Interviewer: The target is ribosomal RNA large subunit methyltransferase H from Acidobacteriota.

Target sequence: MRIRLIGEGKTKGLQLRALEADYKARIERFTDVVVEEAPPDRAATGSSRGGSGEKVSSAERRLLEKVSGSYKVFLDAGGREWTSEEFARWLGGQALRGTRELAFLVGGPQGFSAAFKKQADLLLALSRMTLTRDWARALLLEQIYRGFTILRGYPYAK

Starting binder sequence: GEEEAEFLLSEDYEEVARTLSEAAFLDFARRVLRFFREGRFSERQARIAEARLQELSERLERKAANQ

Folding the sequences together gives this model.
């Protein structure tokens, strides 16, 4: 099973990139990991608020094409809230089902459109608190790593 | 509880700010991320936590640029 993480825009700052690289390397001991960035979605800046949001943007459509063969997890504050043990059980369940790729998508400051969220296989809430997208990526990687340590019975030192 | 979060954002933060090394930052950042994941911050503490992570990251980047 491969993990794909796609975040809007590039991670800025050397130390944040180092933190992401550290968790990516830790996860790679369990499974394949790809961390990517997508261009910012300019259409999500609040223009054209008239319609119900029945269509995904061009940027959102390109993301869907990129992950069309994947189990799609979108980060959303209103999504499923799990304990670390519940998340680990879900990860193990995906591996048992033969899921080839889990794609985790981290949106920009405006989040994802309602139409785009309908395309998710799972909406996931990392925490109740709002983080910037850059720190949300780091938190997601930490949670994935912790999930694998629970599944394999490995100690997760501080 | 909230006392542990306050200690992390005050005492532990100050030690990291004094040491100002990449290793100390990564250790602190991992602990902060765990508190986020476990829902151990109030909303105000969460904003402080993110601001302190950002500040330390920027200071370390400036330190590296001056070497």
């Amino acid at each position: 099973m491969r993990i794909r993480l796609i975040g809007e825009g590039k991670t800025k700052g050397l130390q944040l990139r180092a933190l992401e690289a550290d968790y990516k390397a830790r996860i790679e001991r369990f499974t394949d990991v790809v961390v990517e960035e997508a261009p910012p979605d300019r259409a999500a800046t609040g223009s054209s608020r008239g319609g119900s949001g029945e269509k995904v943007s061009s940027a959102e459509r390109r993301l869907l094409e990129k992950v069309s063969g994947s189990y799609k997890v979108f980060l959303d504050a209103g999504g499923r809230e799990w304990t670390s043990e519940e998340f680990a059980r879900w990860l193990g369940g995906q591996a048992l089902r033969g899921t080839r790729e889990l794609a985790f998508l981290v949106g920009g400051p405006q989040g994802f459109s309602a139409a785009f969220k309908k395309q998710a296989d799972l909406l996931l809430a990392l925490s109740r608190m709002t983080l910037t997208r850059d720190w949300a990526r780091a938190l997601l990687l930490e949670q994935i790593y912790r999930g694998f340590t629970i599944l394999r019975g490995y100690p997760y030192a501080k | 509880g909230e006392e542990e979060a306050e200690f992390l954002l005050s005492e532990d933060y100050e030690e990291v700010a004094r040491t100002l090394s990449e290793a100390a930052f990564l250790d602190f950042a991992r602990r902060v991320l765990r508190f986020f994941r476990e829902g151990r911050f109030s909303e105000r503490q969460a904003r402080i936590a993110e601001a302190r992570l950002q500040e330390l990251s920027e200071r370390l980047e400036r330190k590296a640029a001056n070497q």

All structures and binding outcomes here are predictions, with no affinity measurements behind them.

What happens in the first step, when the binder's Leu26 goes to Phe?

Designer: It is predicted to be neutral. Leu26, on the binder's second helix, rests against the target's Leu19. Phe keeps that contact and also reaches Ala18, but the extra nonpolar surface brings no evident gain, so the starting design remains the baseline.

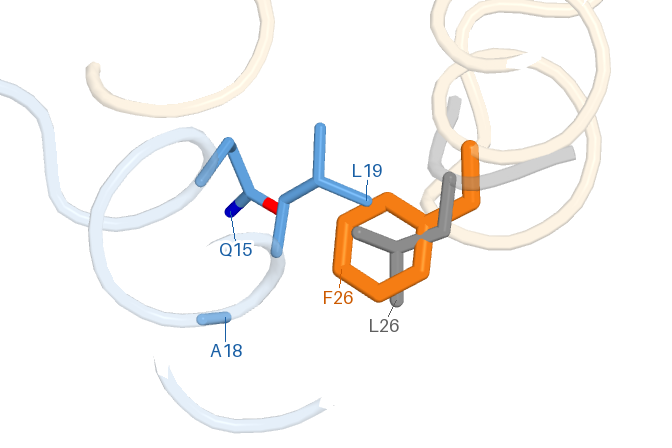
Leu26 to Phe near the target's Gln15, Ala18 and Leu19, with the old side chain gray, the new one orange and target residues blue. Dashes in these pictures mark polar contacts in a single prediction; the description keeps to bonds found in a majority of the models.

Interviewer: And Leu26 to Phe together with Arg34 to Lys, Leu53 to Ala and Glu61 to Arg?

Designer: That is a poorer predicted binder, with no reliable placement on the target. In the baseline, Arg34 grazes the target's Lys158, while Leu53 and Glu61 on the third helix meet its Trp135 and Leu14. Shrinking Leu53 or reversing the charge at 61 could hurt, but this step cannot separate them.

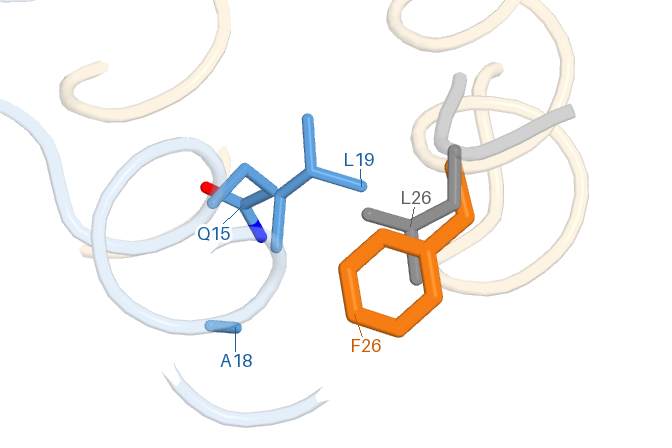
Leu26 to Phe, with the target's Gln15, Ala18 and Leu19.

Interviewer: How does Arg37 to Trp fare?

Designer: It comes out level in the prediction, and the baseline stays. Arg37, on the second helix, forms a salt bridge with the target's Glu142 but sits near its positive Arg146. Trp gives up the bridge, lies against Phe87, Leu126 and Leu139, and hydrogen-bonds to Ser84, Gln143 and the Trp82 backbone. It looks like an even trade.

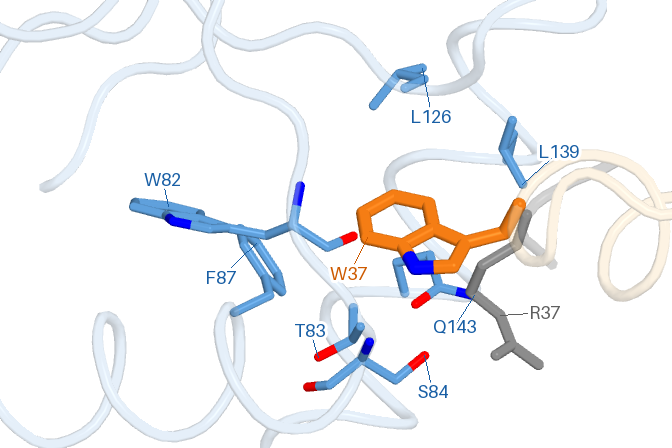
Arg37 to Trp among the target's Trp82, Ser84, Phe87, Leu126, Leu139 and Gln143.

Interviewer: What about Glu61 to Arg by itself?

Designer: The model finds it less likely to bind, and cannot settle on a pose. Glu61 lies against the target's Leu14, at the start of a helix. Exposed backbone NH groups at such sites tend to favor a negative side chain, which may explain why Arg fits poorly.

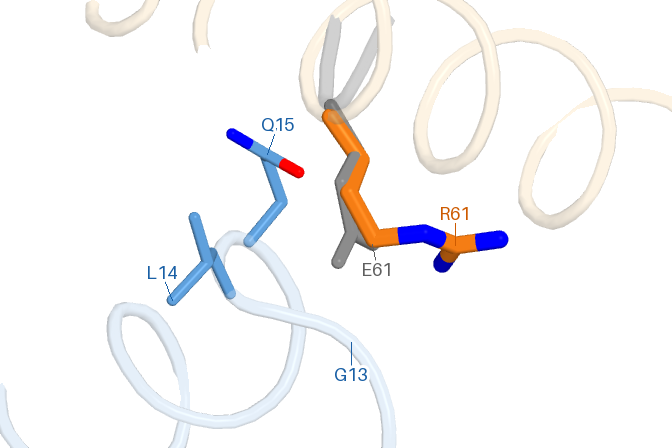
Glu61 to Arg, laid onto the earlier design's pose, by the target's Gly13, Leu14 and Gln15.

Interviewer: Next come Leu33 to Arg, Arg37 to Tyr and Leu53 to Phe.

Designer: Together they are predicted to impair binding, and the docking becomes uncertain. Leu33 normally covers the target's Ala138 and Leu139, an awkward place for a charge. But the set also removes the salt bridge from 37 and enlarges the residue facing the target's Trp135, so the cause is unresolved.

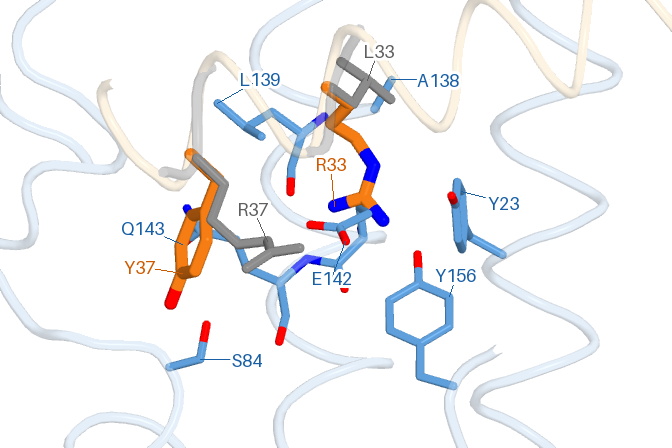
Arg37 to Tyr and Leu33 to Arg, laid onto the earlier design's pose, near the target's Ala138, Leu139, Glu142 and Gln143.

Interviewer: What does Leu60 to Lys do?

Designer: It falls behind in the prediction, with no dependable pose. Leu60, late in the third helix, leans on the target's Gln15. A branched nonpolar side chain probably suits that spot better than a flexible, charged one.

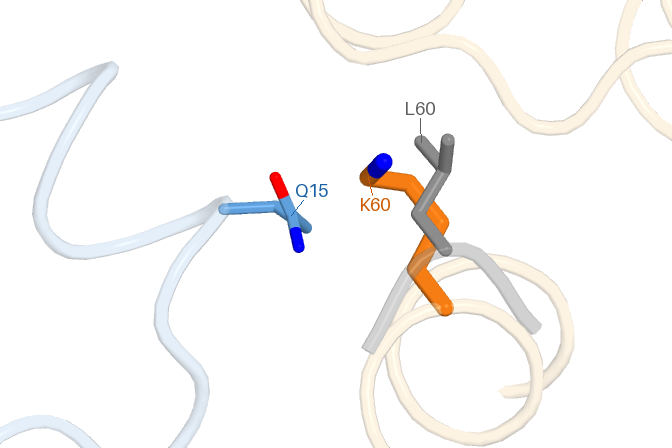
Leu60 to Lys beside the target's Gln15.

Interviewer: And Glu22 to Asn, Leu26 to Met, Arg30 to Ile and Phe41 to Thr?

Designer: This variant is less likely to bind, by the model, and its position is unclear. Ile cannot keep Arg30's salt bridge to the target's Asp22, and Met alters the residue facing Leu19. The binder's Glu22 and Phe41 only brush the target to begin with. No single mutation can be blamed.

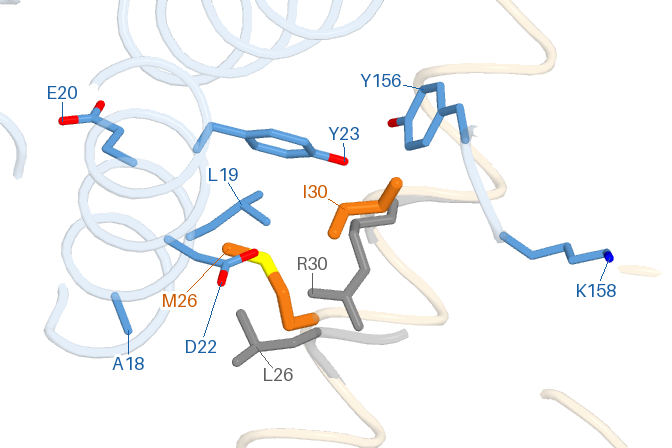
Arg30 to Ile and Leu26 to Met, laid onto the earlier design's pose, near the target's Ala18, Leu19, Asp22 and Tyr23.

Interviewer: What about Arg37 to Leu, Leu53 to Tyr, Ser57 to Tyr and Glu61 to Arg?

Designer: They make a poorer predicted binder that finds no convincing pose. Arg61 is already unfavorable alone and may be enough to explain it. Leu37 also forfeits Arg's polar bonds, and the tyrosines add bulk where the old residues face the target's Trp135 and Gln15.

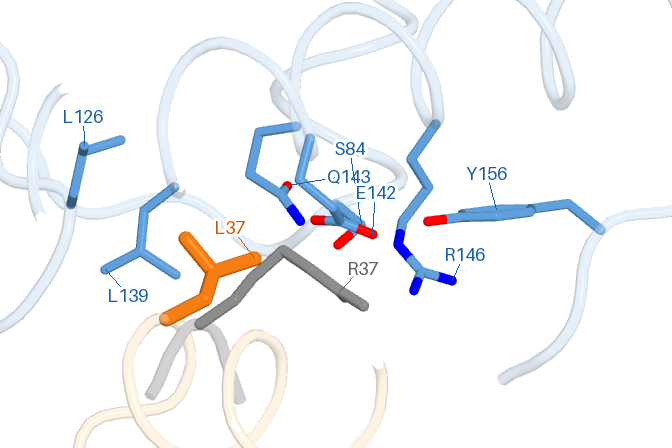
Arg37 to Leu near the target's Ser84, Leu139, Glu142, Gln143 and Arg146.

Interviewer: Then Glu38 to Asp?

Designer: That is predicted to improve binding, and it becomes the baseline. Neither acid, on the second helix, holds a steady contact with the target in this comparison. Nearby, the binder's Arg34 gains contact with the target's Tyr156, while Arg37 loses its hydrogen bond to Ser84. These shifts don't clearly explain the gain.

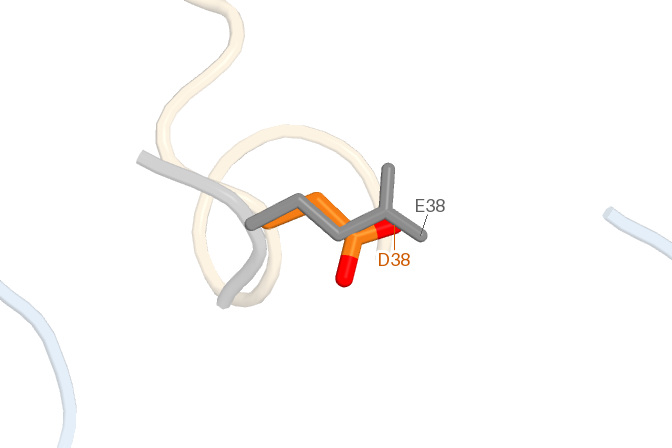
Glu38 to Asp, with no target residue close enough to be drawn.

Interviewer: How about Phe25 to Ile, Ala29 to Phe, Arg34 to Gln and Ser57 to Tyr?

Designer: The set comes out far behind in the prediction, and no trustworthy complex emerges. Ala29 and Ser57 are small residues against the target's Leu19 and Gln15, so rings there may crowd the interface. Phe25's contact with Gln15 and Arg34's with the target's tail, Tyr156 to Lys158, are also at stake.

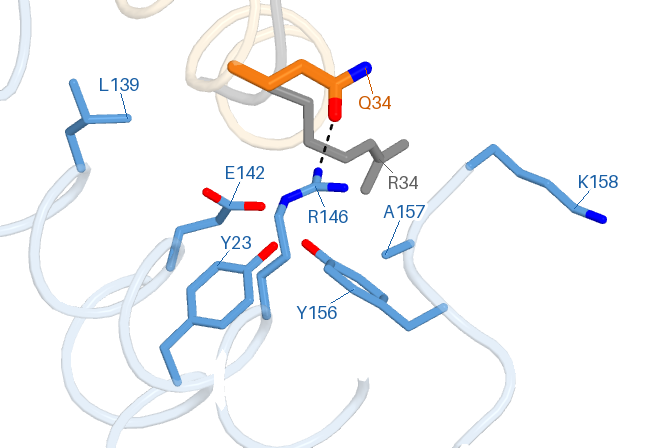
Arg34 to Gln near the target's Glu142, Arg146, Tyr156, Ala157 and Lys158.

Interviewer: And Glu61 to Asp?

Designer: The model rates it more likely to bind, so it is carried forward. In the baseline, Glu61 touches the target's Gly13 and Leu14 and hydrogen-bonds to the Leu14 backbone. Asp keeps all that and adds a bond to the Gln15 backbone. The shorter acid seems better placed to cap that helix.

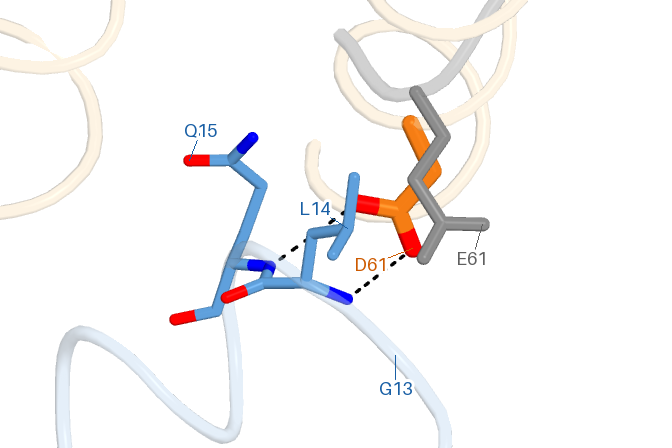
Glu61 to Asp beside the target's Gly13, Leu14 and Gln15.

Interviewer: What follows from Arg30 to Lys, Arg34 to Phe, Arg37 to Ser and Asp61 to Glu?

Designer: The combination is predicted to be deleterious. Lys30 preserves the salt bridge to the target's Asp22, and Phe34 lies along Arg146, Tyr156 and Lys158. Ser37 bonds to Glu142 and Arg146, where the baseline's Arg reaches Gln143 and the Trp82 backbone. Glu61 drops the bond to the Gln15 backbone, undoing the previous step, which probably contributes.

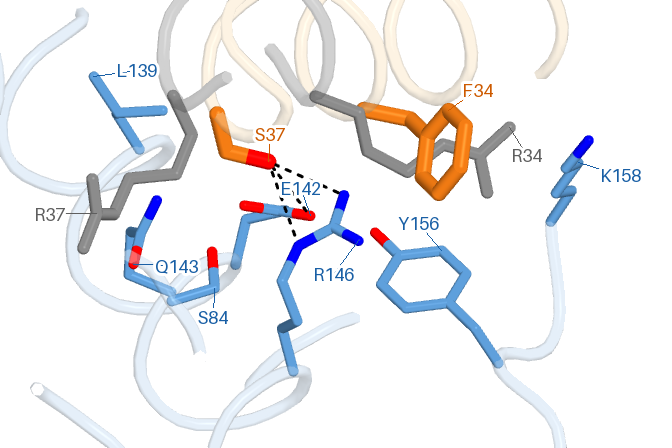
Arg37 to Ser and Arg34 to Phe near the target's Glu142, Gln143, Arg146, Tyr156 and Lys158.

Interviewer: And Glu22 to Met, Ala29 to Gly and Glu50 to Arg?

Designer: That gives a much poorer predicted binder. Glu50, on the third helix, nestles against the target's Leu131, Thr132 and Trp135, bonding to both the side chain and backbone of Thr132. Arg trades all this for a bond to the Thr130 backbone. Gly29 nearly lets go of Leu19, though Met22 adds contact with Ala18. Losing Glu50's network is a plausible cause, but it isn't isolated.

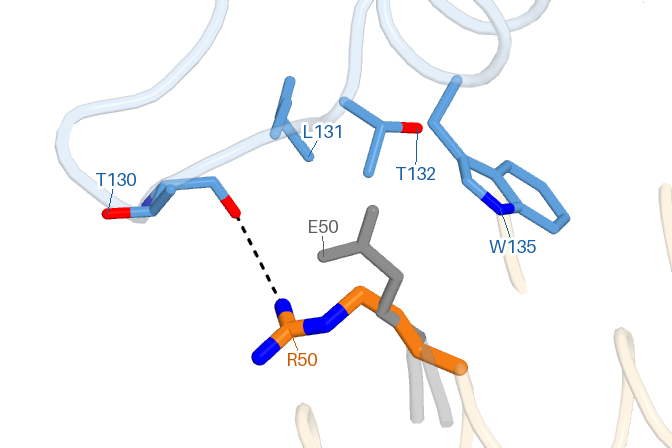
Glu50 to Arg by the target's Thr130, Leu131, Thr132 and Trp135.

Interviewer: What does Arg37 to Trp do on the current baseline?

Designer: Here it is predicted to impair binding. Trp keeps Arg's present bonds to the target's Gln143 and Trp82 backbone, and again reaches Phe87, Leu126 and Leu139. However, the binder's Leu26 loses contact with Ala18, and Leu33 with Leu19 and Glu142. Fitting the ring may cost packing further along the helix.

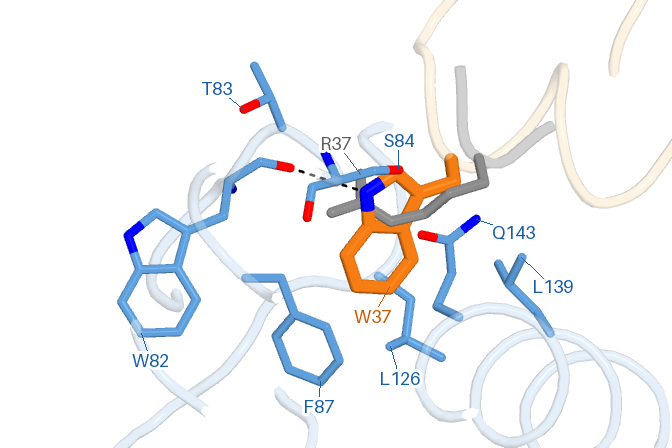
Arg37 to Trp with the target's Trp82, Ser84, Phe87, Leu126, Leu139 and Gln143.

Interviewer: Next are Glu22 to Gln, Phe36 to Leu and Ser57 to Ala.

Designer: They come out ahead in the prediction and form the new baseline. Gln22 hydrogen-bonds to the target's Gln15, which Glu only touched, and the binder's Asp61 gains a bond there too. Leu36 keeps contact with Leu139 but leaves Leu131, while Ala57 stays against Gln15. The added bonds may help, though the credit belongs to the set.

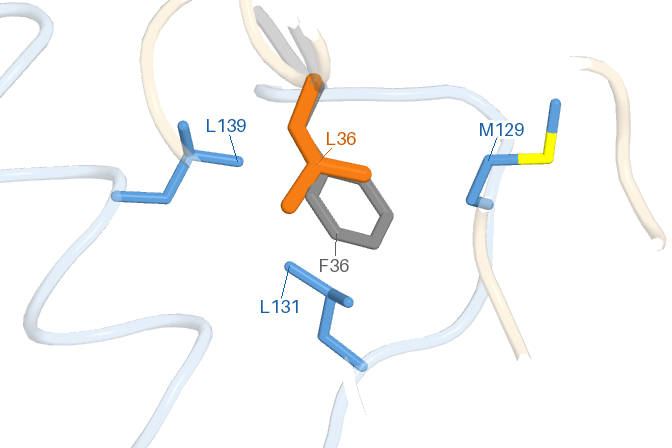
Phe36 to Leu near the target's Met129, Leu131 and Leu139.

Interviewer: What about Leu26 to Phe, Arg30 to Gly, Arg37 to Trp and Gln54 to Thr?

Designer: This is a better predicted binder, and all four are kept. Phe26 extends from the target's Ala18 and Leu19 to Asp22. Gly30 gives up Arg's salt bridge to Asp22, but also removes a positive charge near the target's Arg26. Trp37 swaps a Glu142 salt bridge for the pocket of Thr83, Phe87, Leu126 and Leu139, bonding to Gln143 and the Trp82 backbone. Thr54 retains Gln's bond to Trp135. Neither aromatic mutation helps alone on earlier baselines, so their value may depend on their neighbors.

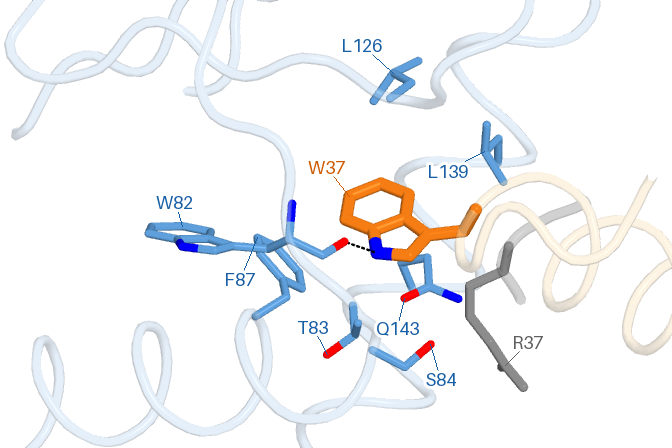
Arg37 to Trp amid the target's Trp82, Thr83, Phe87, Leu126, Leu139 and Gln143.

Interviewer: And Gln22 to Met?

Designer: By the model, that is less likely to bind. Met hardly reaches the target's Gln15 and loses the hydrogen bond, while the binder's Asp61 stops packing against the same residue. This suggests that Gln's amide matters more here than a side chain of similar length.

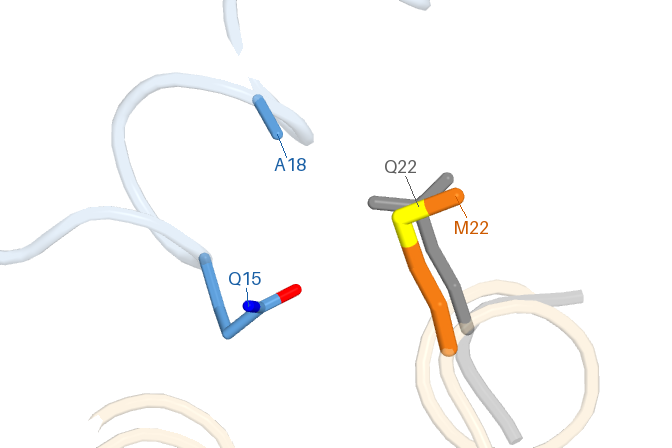
Gln22 to Met by the target's Gln15 and Ala18.

Interviewer: How does Leu33 to Asp turn out?

Designer: It is predicted to be strongly deleterious, leaving the binder without a credible pose. Leu33 sits against the target's Ala138, Leu139 and Glu142. Asp would put a charge on nonpolar surface beside another acid, so both lost packing and repulsion are likely.

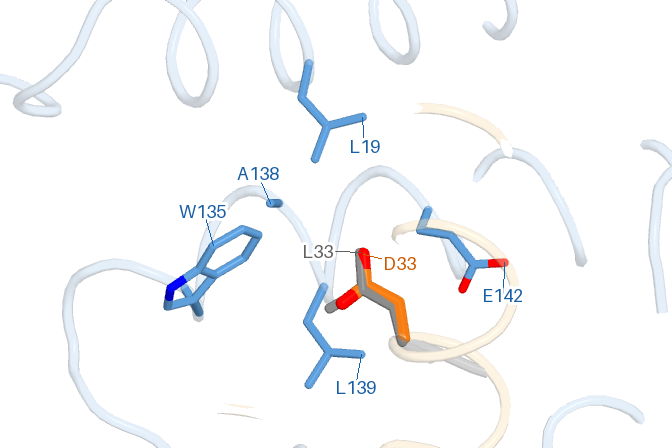
Leu33 to Asp, laid onto the earlier design's pose, near the target's Ala138, Leu139 and Glu142.

Interviewer: And Trp37 to Tyr?

Designer: Tyr lands far behind in the prediction. It loses the bonds to the target's Trp82 and Gln143 and the packing on Thr83, Phe87 and Leu126. It lies instead on Leu131 and Leu139, with its backbone bonded to Ser127. Apparently a phenol cannot reproduce the shape and bonding of the indole.

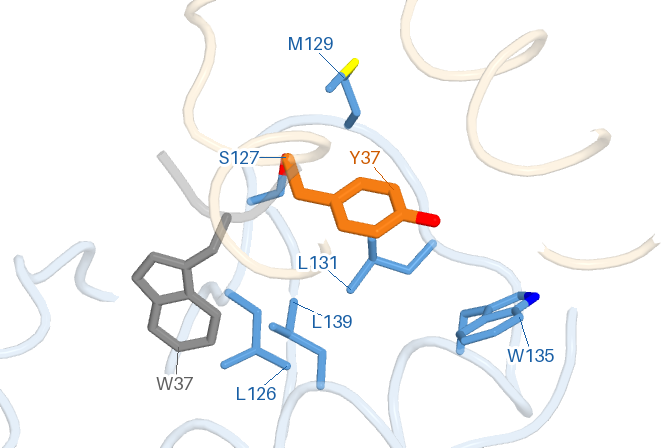
Trp37 to Tyr, with the old binder laid onto the new pose, near the target's Leu126, Ser127, Leu131 and Leu139.

Interviewer: Which design is best overall?

Designer: The baseline set by Leu26 to Phe, Arg30 to Gly, Arg37 to Trp and Gln54 to Thr, which also carries Gln22, Leu36, Asp38, Ala57 and Asp61. It is a far better predicted binder than the start, with a confidently modelled interface.

Final sequence: GEEEAEFLLSEDYEEVARTLSQAAFFDFAGRVLRFLWDGRFSERQARIAEARLTELAERLDRKAANQ

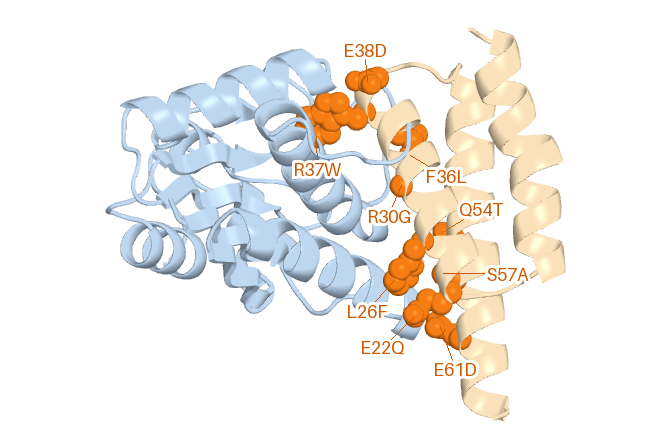
The whole final complex, with the target pale blue, the binder pale orange and side chains that differ from the start as orange spheres.

Interviewer: So what does this target want from a binder?

Designer: On the binder's second helix, the predictions favor nonpolar Leu33 against the target's Ala138 and Leu139, with Phe26 and a small Ala29 over Leu19. Trp37 suits the pocket by Phe87 and Leu126, though its advantage appears only alongside other mutations. Asp is preferred to Glu at 38, and in the final complex it bonds to the target's Ser84.

Around the target's Leu14 and Gln15, they favor a short acid at 61, an amide at 22 and Leu at 60. The third helix also holds Glu50 against the target's Thr132, with Leu53 and Thr54 at Trp135, though none of those three is tested alone.

The predictions argue against Asp at 33, Lys at 60, Arg at 61, Met at 22, and Tyr in place of Trp37. Bulky rings at 29 and 57 and Arg at 50 also look risky, on the weaker evidence of combined mutations.